# Designing a minibinder against GINS protein SLD5

The target is DNA replication complex GINS protein SLD5 from Lipomycetaceae.

Target sequence: MADERDLEIDDLINNLDKEYYSAHPTANSSYLATHKSRDLKSLVRLWISERTCPDILPYAHDLLDTMLDRVREQVEVIEVNTTSGDAGGSAKLKLLFVETEIERVKFLVRGYLRARILKIDKYYMHILNNLDMQTRLSQSELRYTKRRGNQLKRYYDLRFLSSLPPSLQRLDDTAGGLQMVDAPGLDEVVFVRVLQDVPGEVDLGNDDKIELRKGNIYVLPYKVIRRYVDNGDVQLV

Starting binder: MDYDLSDPDDIEEALREVREFFIDRMFDSLDWDSFDRFAEKAQKVVYENAPENGELFELLDEFIEDFSEDMKNIFRI

Predicted structure:
Amino acid sequence: MADERDLEIDDLINNLDKEYYSAHPTANSSYLATHKSRDLKSLVRLWISERTCPDILPYAHDLLDTMLDRVREQVEVIEVNTTSGDAGGSAKLKLLFVETEIERVKFLVRGYLRARILKIDKYYMHILNNLDMQTRLSQSELRYTKRRGNQLKRYYDLRFLSSLPPSLQRLDDTAGGLQMVDAPGLDEVVFVRVLQDVPGEVDLGNDDKIELRKGNIYVLPYKVIRRYVDNGDVQLV
Amino acid sequence: MDYDLSDPDDIEEALREVREFFIDRMFDSLDWDSFDRFAEKAQKVVYENAPENGELFELLDEFIEDFSEDMKNIFRI
Repeated sequence: MADERDLEIDDLINNLDKEYYSAHPTANSSYLATHKSRDLKSLVRLWISERTCPDILPYAHDLLDTMLDRVREQVEVIEVNTTSGDAGGSAKLKLLFVETEIERVKFLVRGYLRARILKIDKYYMHILNNLDMQTRLSQSELRYTKRRGNQLKRYYDLRFLSSLPPSLQRLDDTAGGLQMVDAPGLDEVVFVRVLQDVPGEVDLGNDDKIELRKGNIYVLPYKVIRRYVDNGDVQLV
Repeated sequence: MDYDLSDPDDIEEALREVREFFIDRMFDSLDWDSFDRFAEKAQKVVYENAPENGELFELLDEFIEDFSEDMKNIFRI
């Protein structure tokens, strides 16, 4: 029997294909139905996990590098075949399928990165105050985050903070109650699917406990399940 | 609602709206030309309405250059 999570991912991929084809009427919808891959499913899962997680997940260096390297190789194939002259109808159709796959991968990668940037823009001060959070960002994302914080601090220092007593000149100072830093809502409820049995019971608080069994879906506060998400024992859905 | 460009809180809110506007449009259309045109209009508005605030103009100019570079690097384009 097929994995129910894979069937859900296949349904989401089909819905994305419908949205894509409604925006790009020249694309061949039967091509997308026949070219689902393990890596494409991994991209969709990555995007969904990032969208539904209240926290910022670790950056997926390996999957993104692999997929974007594949896109670059496919672009080179198209350029070579296009410059070598017109091919027959079968070769043109194959090139159209390759171009459609490239755009689908780009769409998913952009969606994943957009979900991350929106969280970074909201939580940038929290990220700058927490080294653990910084390790979850790519080098480019961290540079952007640091520039975001420095830009505002420089303007406040020049126009506003330089007129305050020294004890009030910190934007990120939590002493004295001046700190108003947005942080991820770790109490937010998330849907997770258990990928492998977790030994023992998980403490929900107030003497409530639950077993996490492979294949089951649970609705739990993120803070309770966070370490199992980080360990790869469960997956956000 | 109009922004008071002499107020740092209004400046931050305006910059936040520019970032959110750009991020949304980048993913929907990948329209660098629209960003460039918006950036030029913003610089002109600051120059015409707050010419005595050279630090604000430099901050905006630095934001435009840095944000464009960071977005290209993050999205690997």

Every structure and outcome here is a computed prediction, not a laboratory measurement.

## Step 1: P8E/D28E/I77M

Binder P8, in helix 1, rests against target Y155, Y156 and R159, while D28 and I77 have no stable contacts. What should P8E/D28E/I77M do to binding?

It is expected to weaken it. No reliable pose emerges, perhaps because glutamate suits the tyrosines less well than proline's ring. The starting design remains the parent sequence.

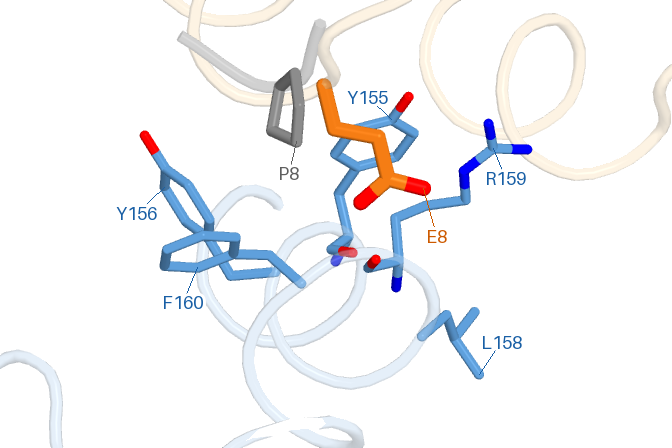
P8E overlaid on the earlier pose near target Y155, Y156 and R159, with the old side chain gray, the new one orange and target residues blue. Throughout, dashed lines are the polar contacts of just the one model drawn; the text follows the consensus of the predictions, so the two can differ.

## Step 2: N53E/E62W

Binder E62, in helix 3, forms a salt bridge with target R154; loop residue N53 has no regular partner. Is N53E/E62W enhancing, neutral or detrimental?

Strongly detrimental to predicted affinity. The binder cannot be placed with confidence, plausibly because bulky, neutral tryptophan cannot replace the charge pair.

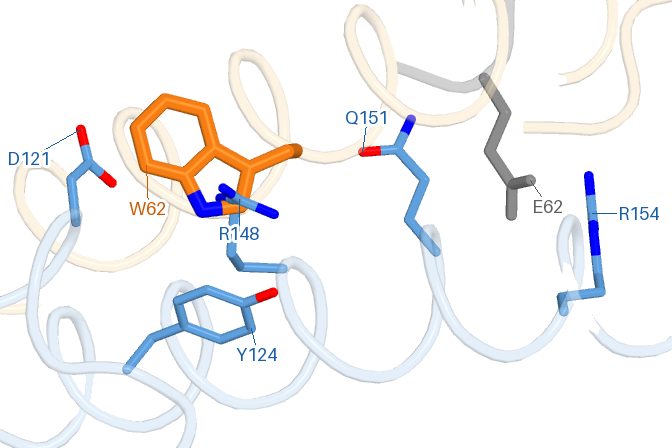
E62W overlaid on the earlier pose near target Q151 and R154.

## Step 3: I11F/N73E

Binder I11 lies against target Y155, and N73, in helix 3, grazes S140 and R143. Is I11F/N73E a downgrade from the parent sequence?

No, a large predicted upgrade, and both mutations are kept. F11 stays on Y155, while E73 and D70 form salt bridges with target R143. Aromatic packing and charge pairing may both contribute.

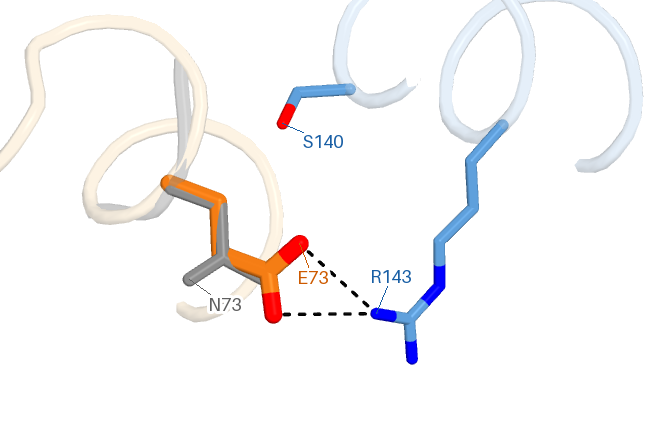
N73E with target S140 and R143.

## Step 4: L15V/R76G

Binder L15 brushes target Q151. R76, in the tail, hydrogen-bonds to target Y59, pairs with D65 and leans on L68. True or false: L15V/R76G would outperform the parent sequence.

False, it is predicted to underperform. V15 only grazes target R148, and glycine gives up the arginine's contacts, probably freeing the tail.

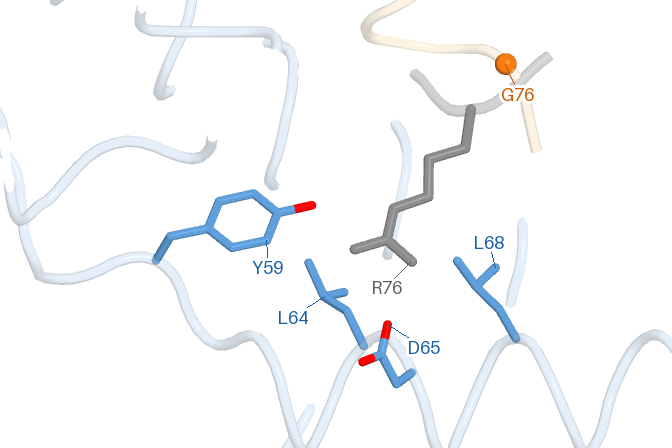
R76G with target Y59, D65 and L68.

## Step 5: F63W/D66S

In binder helix 3, F63 meets target Q151 and R154, and D66 forms a salt bridge with R147. Does F63W/D66S leave binding increased, decreased or unchanged?

Decreased, in the prediction. W63 keeps only Q151, and S66 touches R147 without balancing its charge, a likely cost.

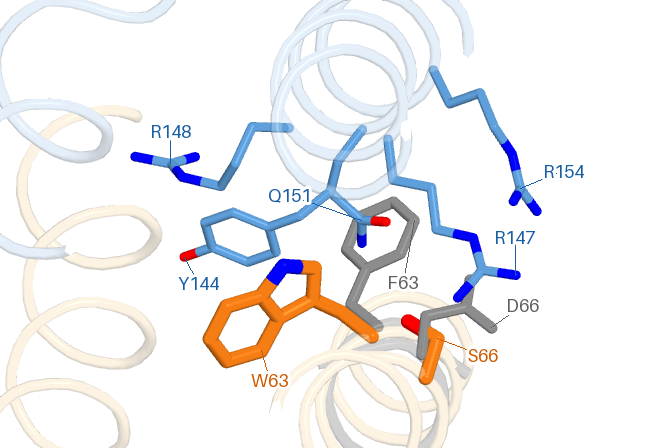
F63W/D66S with target R147, Q151 and R154.

## Step 6: E73P/R76L

Binder E73 pairs with target R143, and R76 holds Y59, D65 and L68. What effect is expected from E73P/R76L?

Weaker predicted binding. The pose shifts, with P73 and L76 merely skimming target S140 and L68. Both salt bridges vanish, and proline may also disturb the helix.

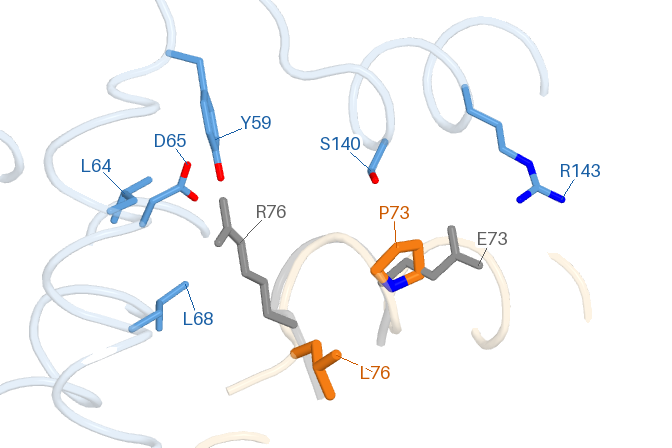
E73P/R76L with target D65, L68, S140 and R143.

## Step 7: F27R/I77L

Binder F27, in helix 1, nestles against target F107, G111 and R114; I77 grazes R110. Would you call F27R/I77L enhancing, neutral or detrimental?

Highly detrimental in the model, which finds no dependable pose. Arginine probably fits poorly where a flat, nonpolar ring sat, especially between target arginines.

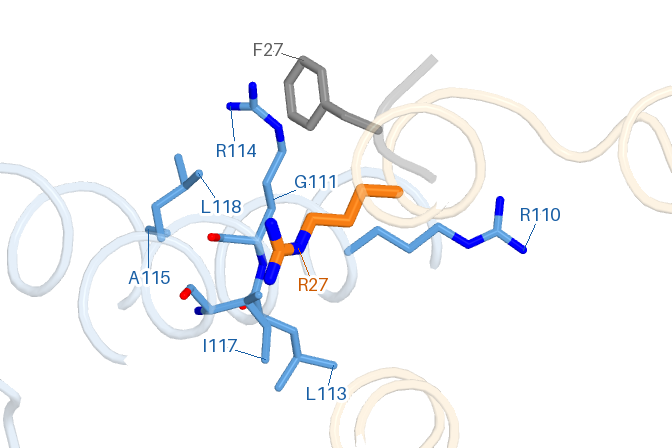
F27R overlaid on the earlier pose near target R110, G111 and R114.

## Step 8: S29T/V45F/F67I

Binder S29 makes a backbone hydrogen bond with target R110, F67 contacts Y144, and V45, in helix 2, has no partner. Is S29T/V45F/F67I a downgrade?

No, essentially a lateral move in predicted binding, so the parent sequence stays. T29 keeps the bond, F45 remains unengaged and I67 leaves Y144. New contacts elsewhere, including binder I23 with target L118, may compensate.

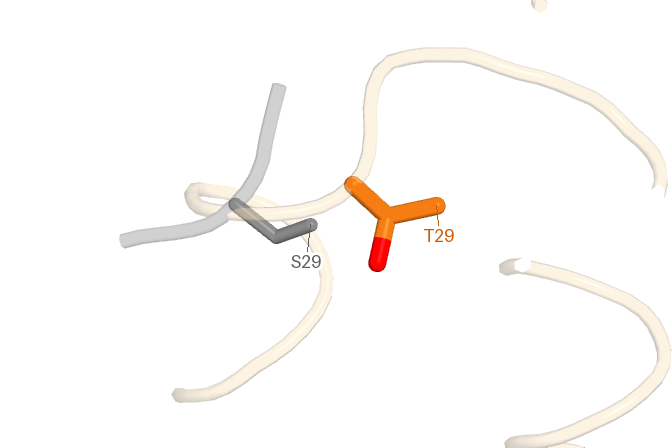
S29T, with no target residue near enough to draw.

## Step 9: L5I/L59V

Binder loop residue L5 makes a backbone hydrogen bond with target Y155, while L59, in helix 3, sits against R154, Y155 and L158. True or false: L5I/L59V would beat the parent sequence.

False, it is predicted to trail it. I5 preserves the bond, but V59 makes only glancing contacts, suggesting that valine is too short.

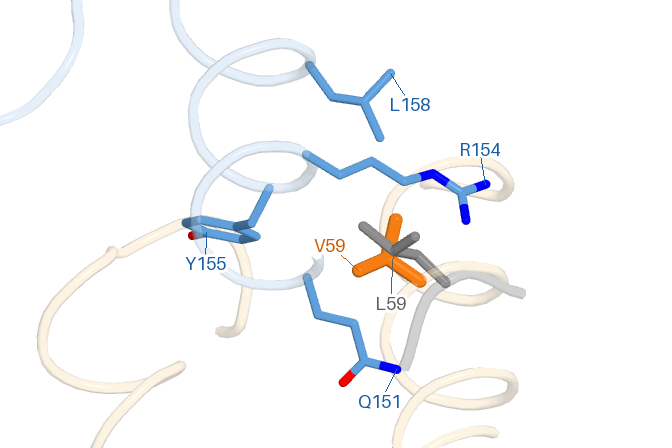
L59V with target R154, Y155 and L158.

## Step 10: S29T/L30G/I77M

Binder S29 has its backbone bond with target R110, loop residue L30 touches E103, and I77 skims R110. With S29T/L30G/I77M, is binding increased, decreased or unchanged?

Increased, according to the model, and this becomes the parent sequence. Yet T29 and M77 have no stable partners, and G30 only grazes target R110. The contacts do not explain the gain.

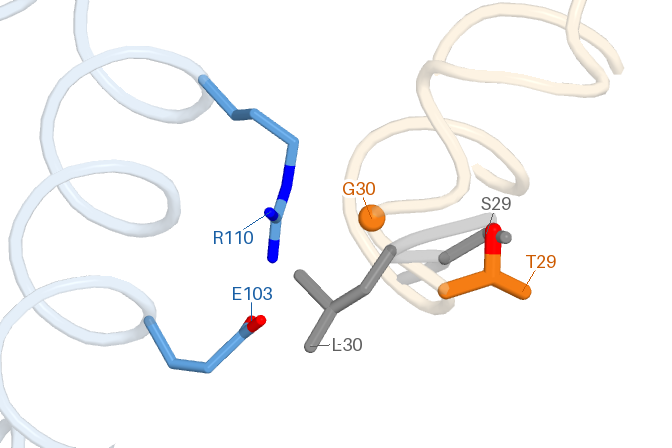
S29T/L30G with target E103 and R110.

## Step 11: F63A/F75T

Binder F63 lies on target Q151 and R154, and F75, late in helix 3, on R110, L113 and I117. How should F63A/F75T affect binding?

It is expected to diminish it. The binder sits differently, and neither new residue holds the target. Removing both rings probably sacrifices too much nonpolar surface.

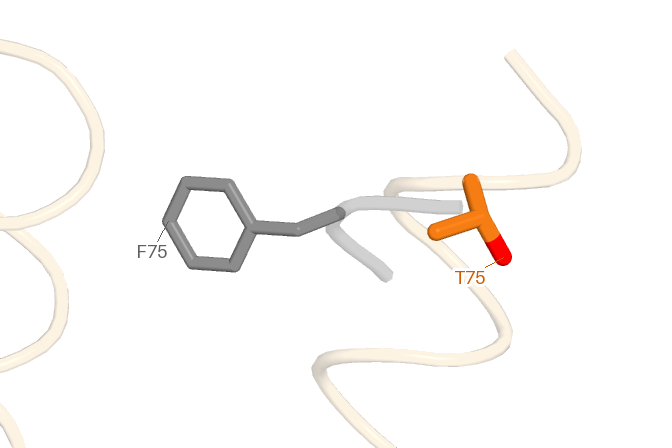
F75T with the binders overlaid and no target residue within drawing range.

## Step 12: S6D/F63I

Binder loop residue S6 makes backbone hydrogen bonds with target Y155 and R159; F63 still meets Q151 and R154. Is S6D/F63I enhancing, neutral or detrimental?

Enhancing for predicted affinity, so both mutations carry forward. D6 keeps Y155, I63 keeps Q151, and binder E69 and D70 gain salt bridges with target R143. These may explain the gain, though neither mutation can be credited alone.

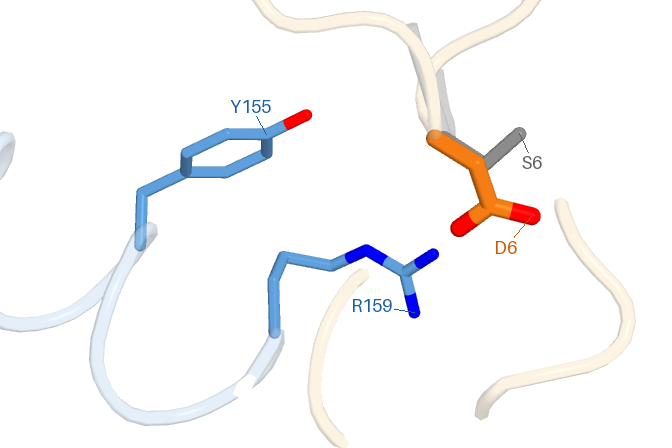
S6D with target Y155 and R159.

## Step 13: D7N/E12L/F27A

Binder D7 brushes target Y155, E12 pairs with R148, and F27 fits among F107, R110, G111 and R114. Should D7N/E12L/F27A count as a downgrade?

Yes, a large predicted one. The pose changes and all three positions disengage, plausibly because helix 1 loses both a ring and a salt bridge.

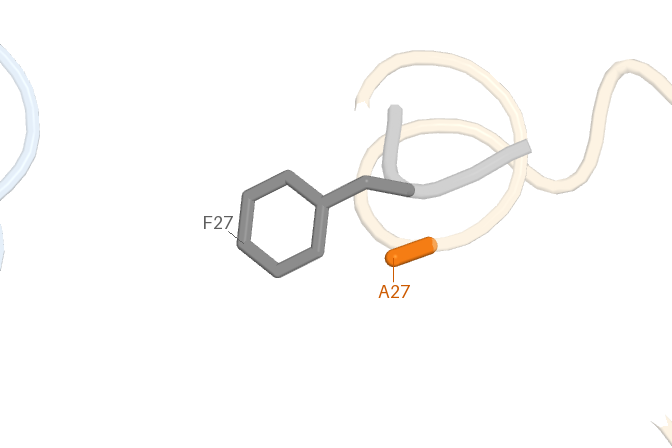
F27A with the binders overlaid and no target residue near enough to draw.

## Step 14: D7N/P8E

Binder D7 lightly touches target Y155, and P8 rests on Y155 and Y156. True or false: D7N/P8E would outperform the parent sequence.

False, its predicted binding is weaker. N7 grazes target R159 and E8 keeps only Y155. Binder L5 and D6 lose their backbone bonds, and E12 its salt bridge. As rigid proline is also removed in step 1, it may be what organizes this end.

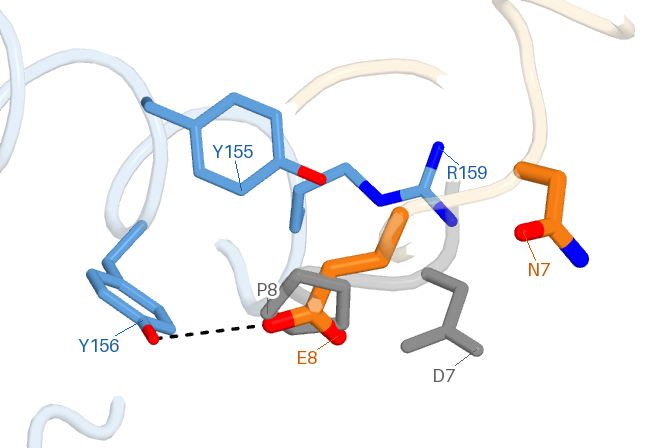
D7N/P8E with target Y155, Y156 and R159.

## Step 15: F27A/N53E

Binder F27 occupies the target patch from F107 to R114, while N53 has no partner. Does F27A/N53E leave binding increased, decreased or unchanged?

Sharply decreased, in the prediction. The binder relocates, with neither new residue engaged. The missing ring is the likelier cause, although N53E is never tested alone.

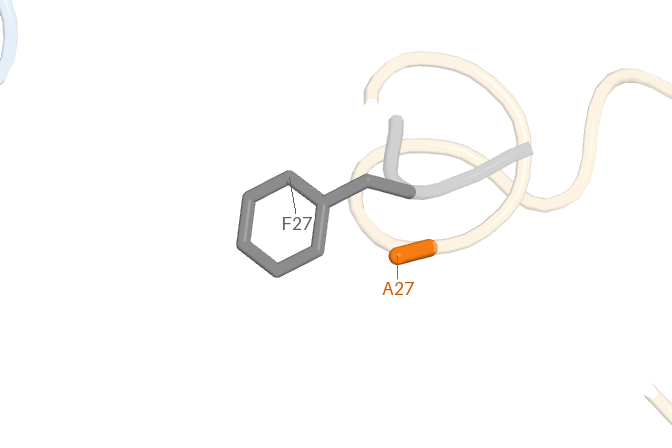
F27A in an overlay of the binders, with no target residue drawn.

## Step 16: M26A/D66N

Binder M26 makes a backbone hydrogen bond with target R110. D66 pairs with R147 and hydrogen-bonds to Q151. What is the expected effect of M26A/D66N?

Binding is expected to fall. A26 disengages, and N66 touches target R147 without a salt bridge. Together with step 5, this suggests that the charge matters.

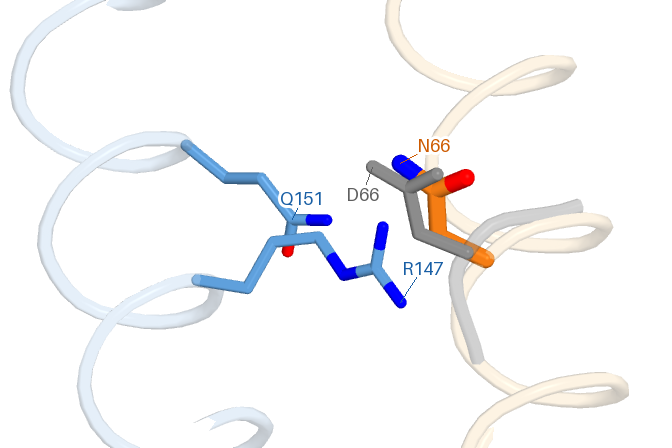
D66N with target R147 and Q151.

## Step 17: F27L/L56M

Binder F27 sits among target F107, R110, G111 and R114, and L56, in helix 3, touches Y155. Is F27L/L56M enhancing, neutral or detrimental?

Severely detrimental to predicted affinity. In a different pose, L27 has no stable contact and M56 grazes target L93. Being hydrophobic seems insufficient at position 27; the ring's shape probably matters.

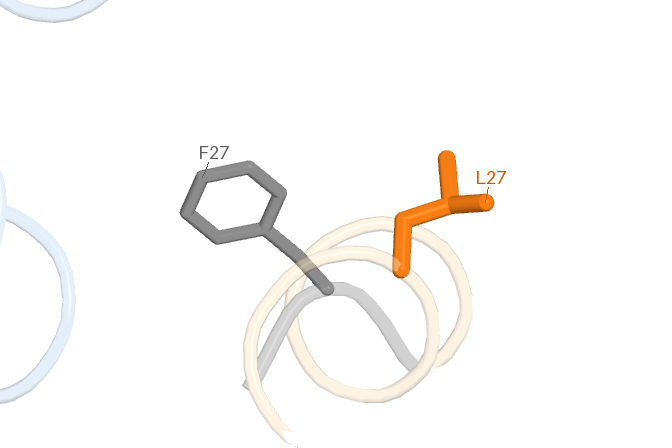
F27L with the binders overlaid and no target residue close enough to show.

## What this target wants

The best design comes from step 12 and carries S6D/I11F/S29T/L30G/F63I/N73E/I77M. It has a confidently modelled interface and far better predicted binding than the start.

Final binder: MDYDLDDPDDFEEALREVREFFIDRMFDTGDWDSFDRFAEKAQKVVYENAPENGELFELLDEIIEDFSEDMKEIFRM

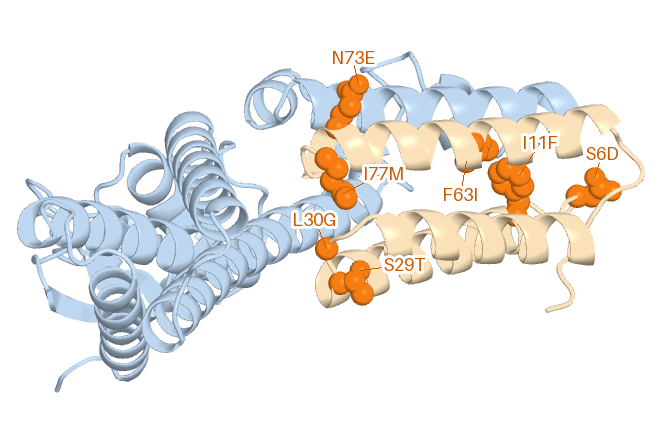
The final complex, with the target pale blue, the binder pale orange and side chains that differ from the start as orange spheres.

Every step changes several residues, so preferences at single positions are inferences. The predictions most clearly favor phenylalanine at binder position 27, against target F107, R110, G111 and R114. Every variant carrying arginine, alanine or leucine there fares much worse.

They also favor nonpolar packing: binder P8, F11 and L59 around target Y155, and I23, M71, I74 and F75 around target I117. Position 63 accepts isoleucine or phenylalanine, whereas variants with alanine or tryptophan fall behind.

The target's arginines suit acidic partners: binder E12 for R148, D24 for R114, E62 for R154, D66 for R147, and E69 and D70 for both R143 and R147. The charges reverse at the tail, where binder R76 pairs with target D65.

The predictions argue against neutralizing these pairs, replacing binder P8 with glutamate, shortening L59, or putting proline at position 73.